# Nanobody mutants against a Synechocystis DUF1818 protein

Target, a DUF1818 domain-containing protein: MKIRTIQEGEGWRWGFDPNASDFPFLIGSEDWAVELTGAEFADFHRLSRELAQTVTAIAGELMEEEKICCELSSELIWLEIEGYAHAYGLRFILQQGRKVEGGWPAEMVPGLLSSLQTHS

Starting nanobody: EVQLLESGGGEVQPGGSLRLSCAASGFTLSDYFMSWYRQAPGKQREWVSIILTNGYTAYAESVKGRFTISRDNAKNTLYLQMSSLRAEDTAVYYCARGLKPGGGGGGGPGNVYWGQGTLVTVKP

The predicted pose of the binder on its target:
Amino acid sequence: MKIRTIQEGEGWRWGFDPNASDFPFLIGSEDWAVELTGAEFADFHRLSRELAQTVTAIAGELMEEEKICCELSSELIWLEIEGYAHAYGLRFILQQGRKVEGGWPAEMVPGLLSSLQTHS
Amino acid sequence: EVQLLESGGGEVQPGGSLRLSCAASGFTLSDYFMSWYRQAPGKQREWVSIILTNGYTAYAESVKGRFTISRDNAKNTLYLQMSSLRAEDTAVYYCARGLKPGGGGGGGPGNVYWGQGTLVTVKP
Repeated sequence: MKIRTIQEGEGWRWGFDPNASDFPFLIGSEDWAVELTGAEFADFHRLSRELAQTVTAIAGELMEEEKICCELSSELIWLEIEGYAHAYGLRFILQQGRKVEGGWPAEMVPGLLSSLQTHS
Repeated sequence: EVQLLESGGGEVQPGGSLRLSCAASGFTLSDYFMSWYRQAPGKQREWVSIILTNGYTAYAESVKGRFTISRDNAKNTLYLQMSSLRAEDTAVYYCARGLKPGGGGGGGPGNVYWGQGTLVTVKP
């Protein structure tokens, strides 16, 4: 029997259950969570990294106090950041069949993204 | 010689649409981050949208969902598709060449090349 893993911080968590067949991954907060297929989580992980990299790349082009919106999608997930280059929220919508959506406010996003990048 | 020539501005009713073009010469447009900025009378120039060399885009919050930046690399031309236009969108719109990734320093507002601008007027 393989062991489920959970990574968590203030206002966010994500996990992997190797014994689950259909929805082995989980993303969420202390108050909510959404189970994901392997393909959905792979897209979530990849797109969140690409969004973060995009914000870093354009940070030098922006004036102070400018708010930005940047979104990416795949067939499975829509992902958006919104806010300042140094403090932005993250939102997602699952695009296949379900209209499940969720997100994290700006203060929670750095810890979540750092954990995803460290445990990729 | 680097040149950027904006066109497509004009008068439009509220809720209307316009497509701005920016013809680039003297450089390969797809090698650089490309942006649209705008300046309303008596206001500071503000950033509107950017397209990165890999094709990813970002927008100012005020235009999200209404404006779409794109490019045609074969024509070396940048576009801004504007829809659901509002009175506050009235401004001179500028095309700007920004950072070349991997080319060293020189990013930021002080290091961009600008066109002459094209006027967009949204009628009351």

The site spans a target helix (E50 to E61), a loop carrying L62 and M63, and neighboring strands. The binder's CDRs cover the helix and reach the loop, while its Y59 pairs backbones with target C69. Numbering is sequential along each chain, with no antibody scheme.

All structures and outcomes here are computed rather than measured. Each mutant is built on and compared with the incumbent, the best design so far.

## 1. G107H

True or false: G107H costs the binder some binding.

Prediction: True, a large loss is expected. In CDR3, binder G107 only grazes target G60. With histidine, the complex cannot be modelled reliably, perhaps because the loop needs glycine's flexibility.

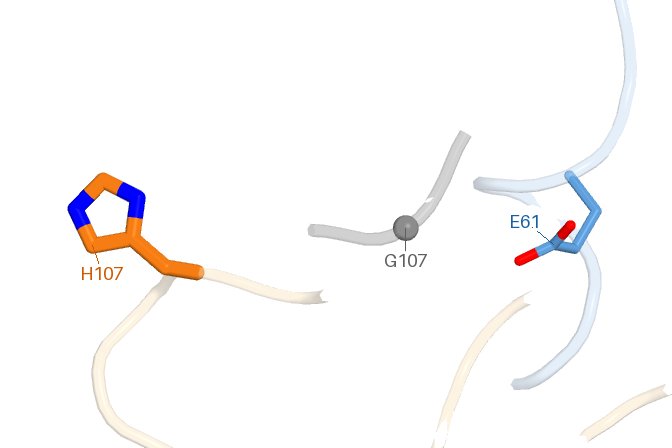
G107H laid onto the incumbent's pose near target E61, with the old residue gray, the new one orange and target residues blue. These views use one predicted model apiece and draw its polar contacts as dashes; some don't hold up in repeat predictions, and the text doesn't count them.

## 2. P109Y

What happens to binding with P109Y?

Prediction: Modelled binding gets much weaker. Binder P109, in CDR3, rests against target M63. Tyrosine leaves the pose uncertain; its larger ring may not fit where the compact proline does.

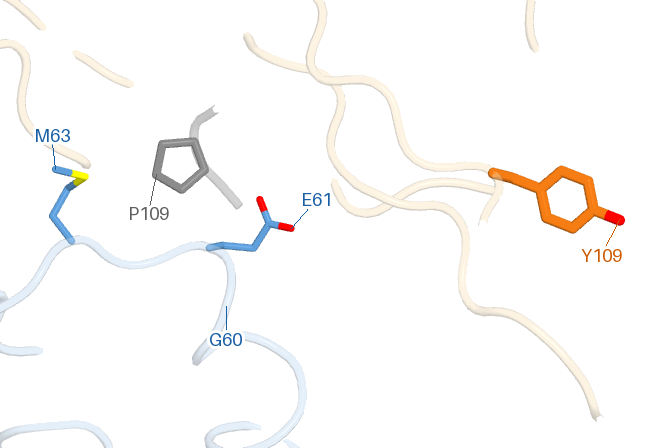
P109Y overlaid on the incumbent's pose, with target G60, E61 and M63.

## 3. F33D

Is it correct that F33D outperforms the incumbent?

Prediction: Incorrect; it falls far short. Binder F33, in CDR1, lies against target A57 and E61. Aspartate yields no dependable pose, plausibly because it removes the ring and brings negative charge near a glutamate.

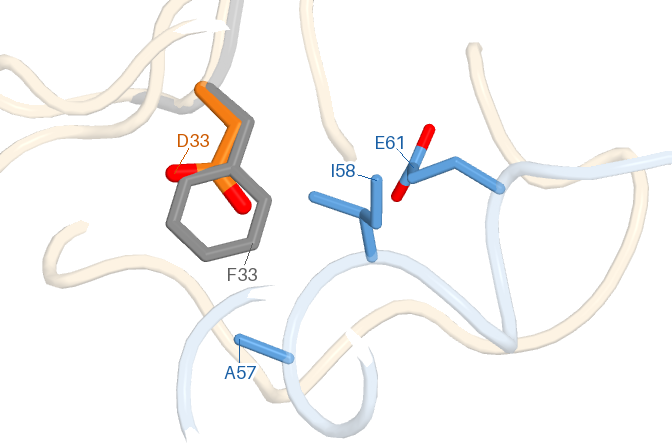
F33D overlaid on the incumbent's pose, with target A57, I58 and E61.

## 4. F33V

Does F33V represent an improvement?

Prediction: No, a large regression. Valine is hydrophobic but probably too short to replace the ring against target A57 and E61. The mutant's placement is uncertain.

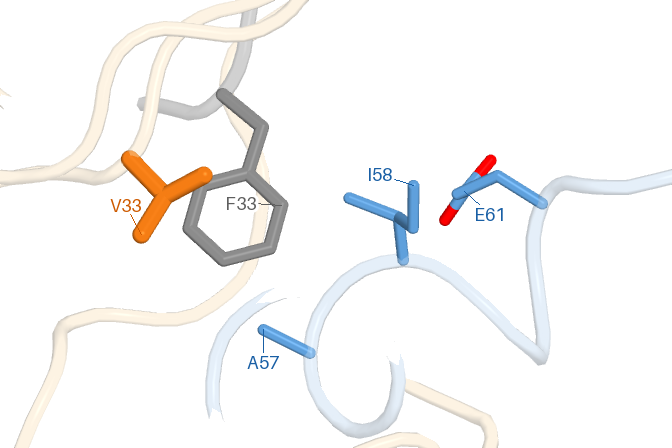
F33V beside target A57, I58 and E61.

## 5. F33M

Does F33M hurt binding?

Prediction: Yes, predicted binding suffers badly. Methionine reaches farther than valine, yet no reliable complex emerges. Target A57 and E61 may need a flat, rigid partner.

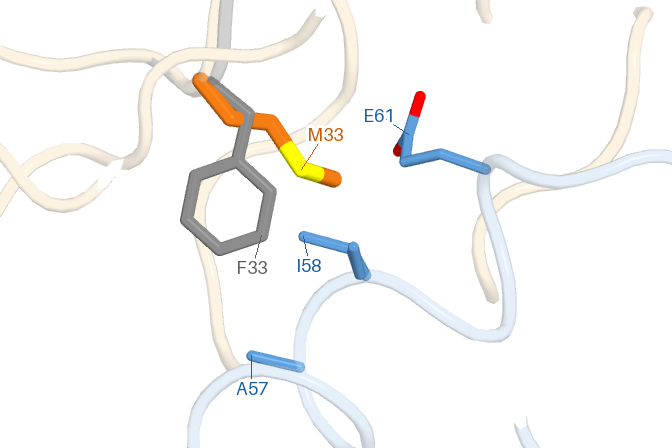
F33M overlaid on the incumbent's pose, with target A57, I58 and E61.

## 6. F33W

True or false: F33W costs the binder some binding.

Prediction: True, computed binding drops sharply. Tryptophan keeps an aromatic face, but may be too bulky for the space beside target A57 and E61. Its contacts remain unresolved.

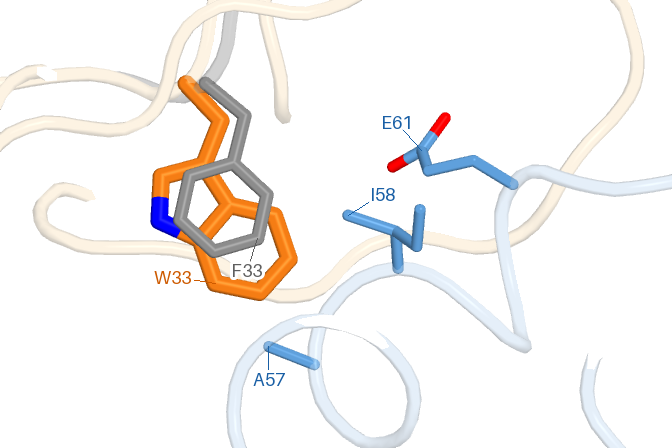
F33W beside target A57, I58 and E61.

## 7. P109G

What happens to binding with P109G?

Prediction: It is expected to weaken greatly. Glycine removes the ring that meets target M63 and probably loosens an already glycine-rich CDR3. No trustworthy pose results.

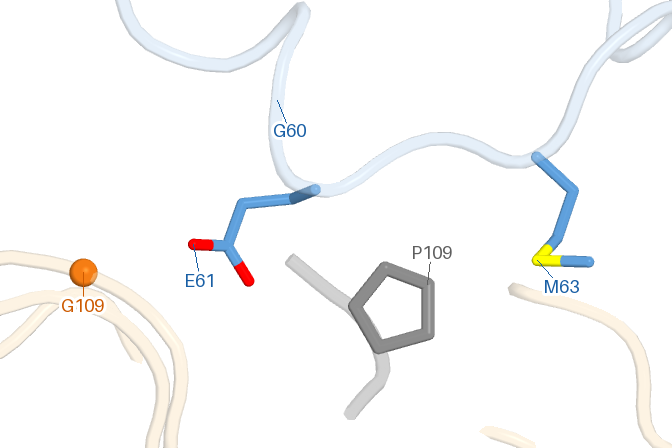
P109G overlaid on the incumbent's pose, with target G60, E61 and M63.

## 8. Y56D and P109G

Is it correct that Y56D with P109G outperforms the incumbent?

Prediction: Incorrect; it does far worse. Binder Y56, in CDR2, hydrogen-bonds to target E50 and touches T54 and L72. Aspartate might repel that glutamate, but the pose is uncertain and P109G is very damaging alone, so Y56D cannot be judged.

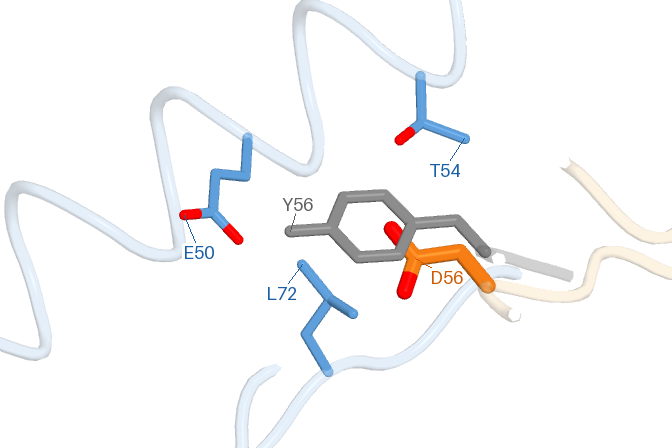
Y56D beside target E50, T54 and L72.

## 9. G108Y

Does G108Y represent an improvement?

Prediction: No, a severe regression. The backbone of binder G108, in CDR3, hydrogen-bonds to that of target G60. The mutant cannot be placed reliably; a side chain may obstruct this close approach.

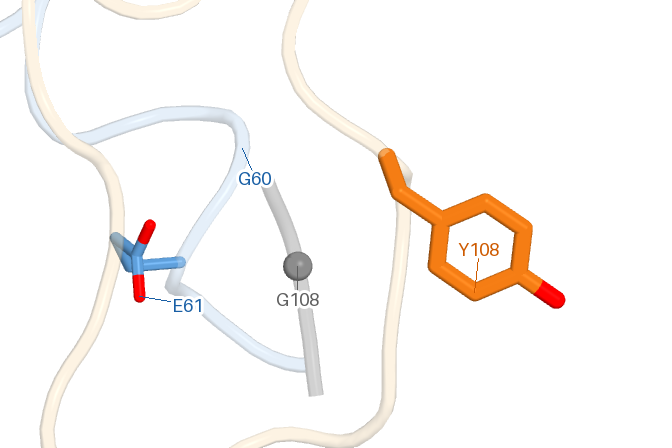
G108Y overlaid on the incumbent's pose, with target G60 and E61.

## 10. I50F and Y56R

Does I50F with Y56R hurt binding?

Prediction: Yes, modelled binding is far weaker. Binder I50, in CDR2, nestles against target I58 and E61, where phenylalanine could crowd the helix. Arginine could pair with target E50, but sacrifices the tyrosine ring. The pose is unresolved, and neither change can be blamed alone.

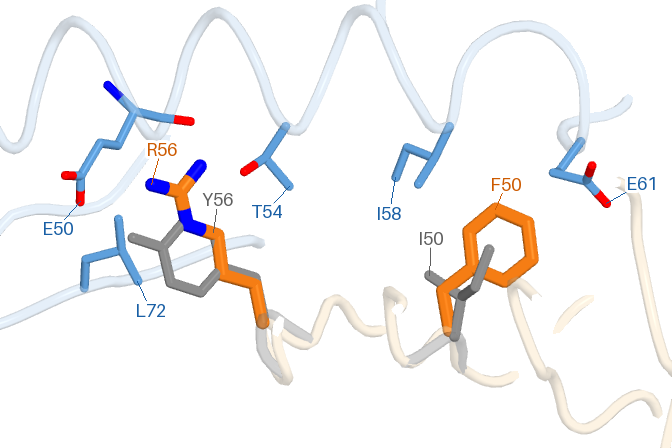
I50F and Y56R overlaid on the incumbent's pose, with target E50, T54, I58, E61 and L72.

## 11. G108R

True or false: G108R costs the binder some binding.

Prediction: True, a loss is expected, though milder than with tyrosine. The pose is again doubtful. Arginine may likewise disturb the backbone bond to target G60, while suiting the acidic surroundings better.

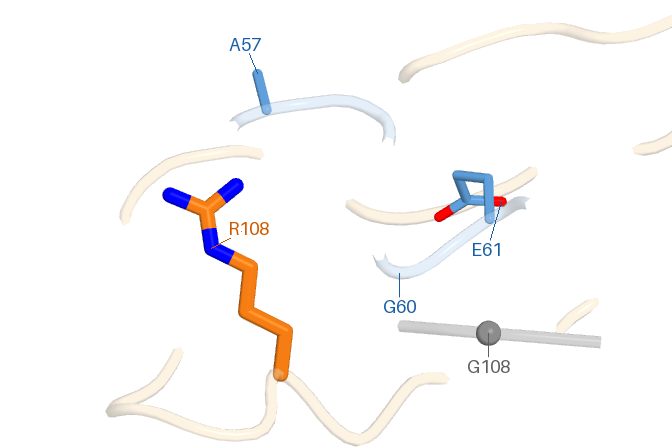
G108R overlaid on the incumbent's pose, with target A57, G60 and E61.

## 12. F33H and G108S

What happens to binding with F33H and G108S?

Prediction: Computed binding gets much weaker. Histidine offers target A57 and E61 a more polar ring, and serine may strain the binder's backbone near target G60. No clear pose emerges, and either change could be responsible.

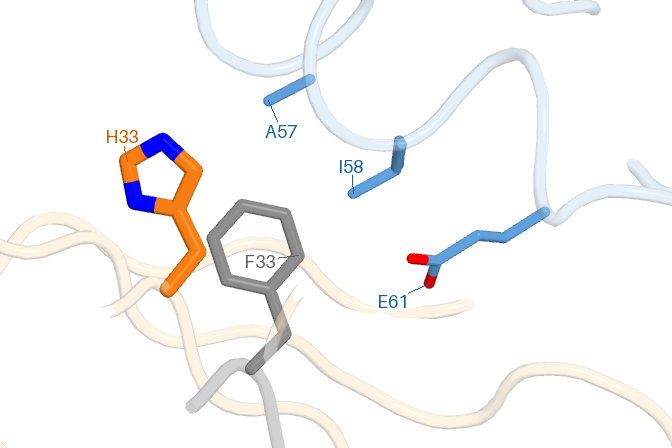
F33H beside target A57, I58 and E61.

## 13. Y56F and G98S

Is it correct that Y56F with G98S outperforms the incumbent?

Prediction: Correct, and both changes carry forward. Binder F56 loses the hydrogen bond to target E50 but keeps its ring against T54 and L72. In CDR3, binder S98 only skims target E61, as glycine does.

Elsewhere, binder E61 gains a salt bridge to target K67, and the backbone of binder W47 gains a hydrogen bond to target E66. A backbone bond to target E61 passes from binder L99 to G104. These adjustments may explain the gain, but neither change is isolated.

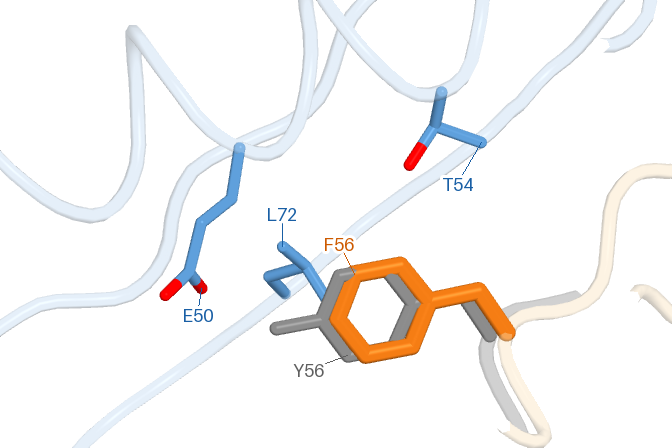
Y56F beside target E50, T54 and L72.

## 14. F33K and G108N

Does F33K with G108N represent an improvement?

Prediction: No, a large regression. Lysine could attract target E61 but gives up the ring lying against it. Asparagine replaces binder G108, whose backbone now bonds to that of target E61. The placement is unreliable, and the effects cannot be separated.

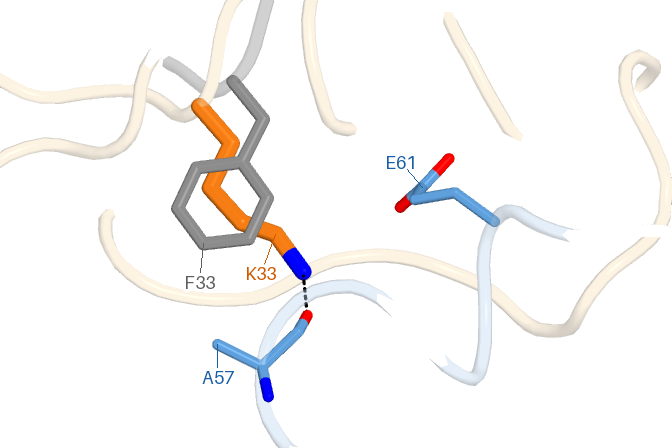
F33K beside target A57 and E61.

## 15. L52I

Does L52I hurt binding?

Prediction: No, it is expected to help, and this mutant becomes the incumbent. Binder L52, in CDR2, presses against target I58, whereas isoleucine only brushes target T54 and I58. These contacts do not explain the gain; branching nearer the backbone might steady CDR2.

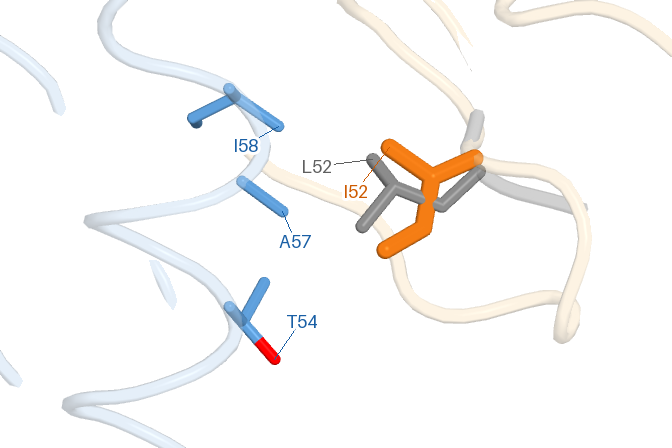
L52I beside target T54, A57 and I58.

## 16. F33Y

True or false: F33Y costs the binder some binding.

Prediction: True, the predicted loss is large. Tyrosine adds only a hydroxyl to the ring against target A57 and E61, yet the pose becomes uncertain. That group may lack room or a hydrogen-bonding partner.

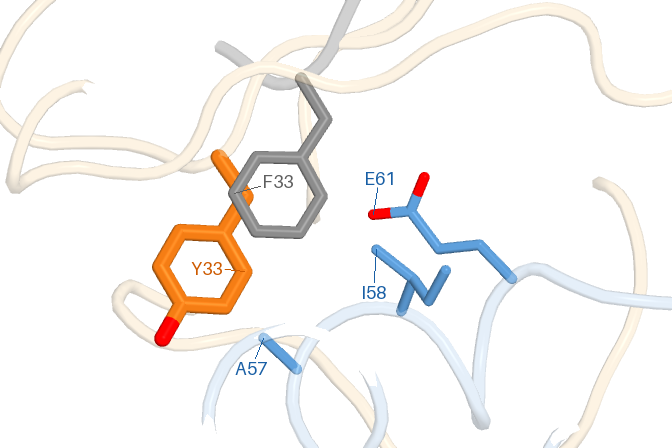
F33Y beside target A57, I58 and E61.

## 17. F56N

What happens to binding with F56N?

Prediction: Modelled binding improves, and the change is kept. Binder F56 leans on target E50, T54 and L72; asparagine instead hydrogen-bonds to E50 and T54. A small amide seems to suit their carboxylate and hydroxyl better than either aromatic ring does.

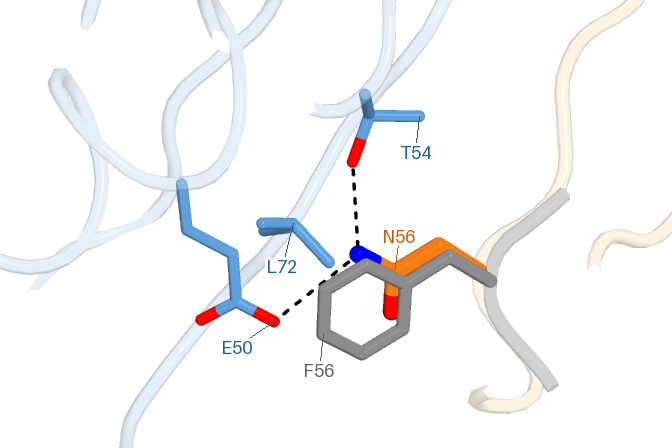
F56N beside target E50, T54 and L72.

## 18. I52Y

Is it correct that I52Y outperforms the incumbent?

Prediction: Incorrect; it underperforms by far. Binder I52 now sits against target T54 and I58. Tyrosine gives no dependable pose, and is probably too large for a space that accepts leucine or isoleucine.

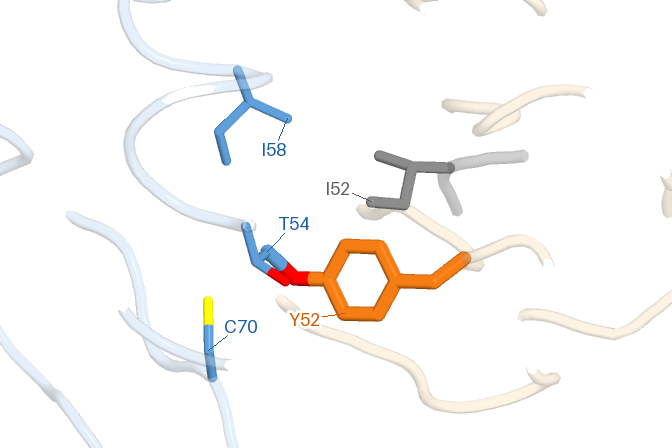
I52Y beside target T54, I58 and C70.

## What this target wants

The best design is mutant 17, which carries L52I, Y56N and G98S relative to the start. It is predicted to bind far better than the start, with a confidently modelled interface.

Final nanobody: EVQLLESGGGEVQPGGSLRLSCAASGFTLSDYFMSWYRQAPGKQREWVSIIITNGNTAYAESVKGRFTISRDNAKNTLYLQMSSLRAEDTAVYYCARSLKPGGGGGGGPGNVYWGQGTLVTVKP

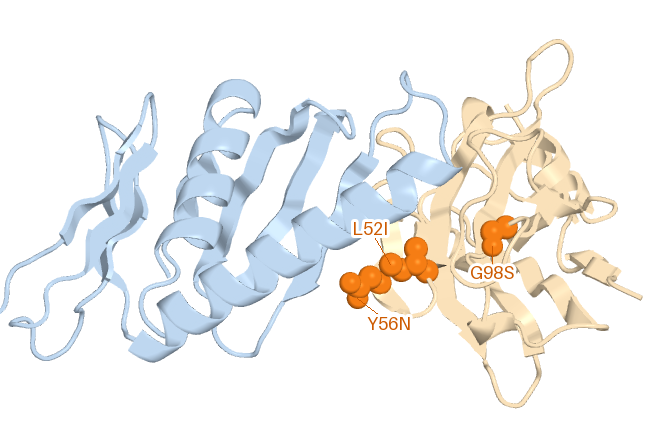
The final complex, with the target pale blue, the binder pale orange and the side chains changed by L52I, Y56N and G98S as orange spheres.

Along the target helix, the predictions favor closely sized hydrophobic side chains: binder F33 against target A57 and E61, and binder I50 and I52 around target I58. Every replacement tried for F33 fares much worse, even the aromatic ones. Beside target E50 and T54, they favor a small, neutral hydrogen-bonding residue, binder N56.

In CDR3, they favor glycines at 107 and 108, whose backbones bond to target G60 and E61, and proline at 109 against target M63. Binder S98 is retained, though its own contribution is unknown.

Other modelled contacts go untested: binder W47 on target L62, the backbone pairing of binder Y59 with target C69, and salt bridges from binder E61 to target K67 and from binder K64 to target E80 and E82.

The predictions argue against altering the binder's F33 ring, placing a bulky aromatic at 52, adding side chains at 107 or 108, or giving up P109.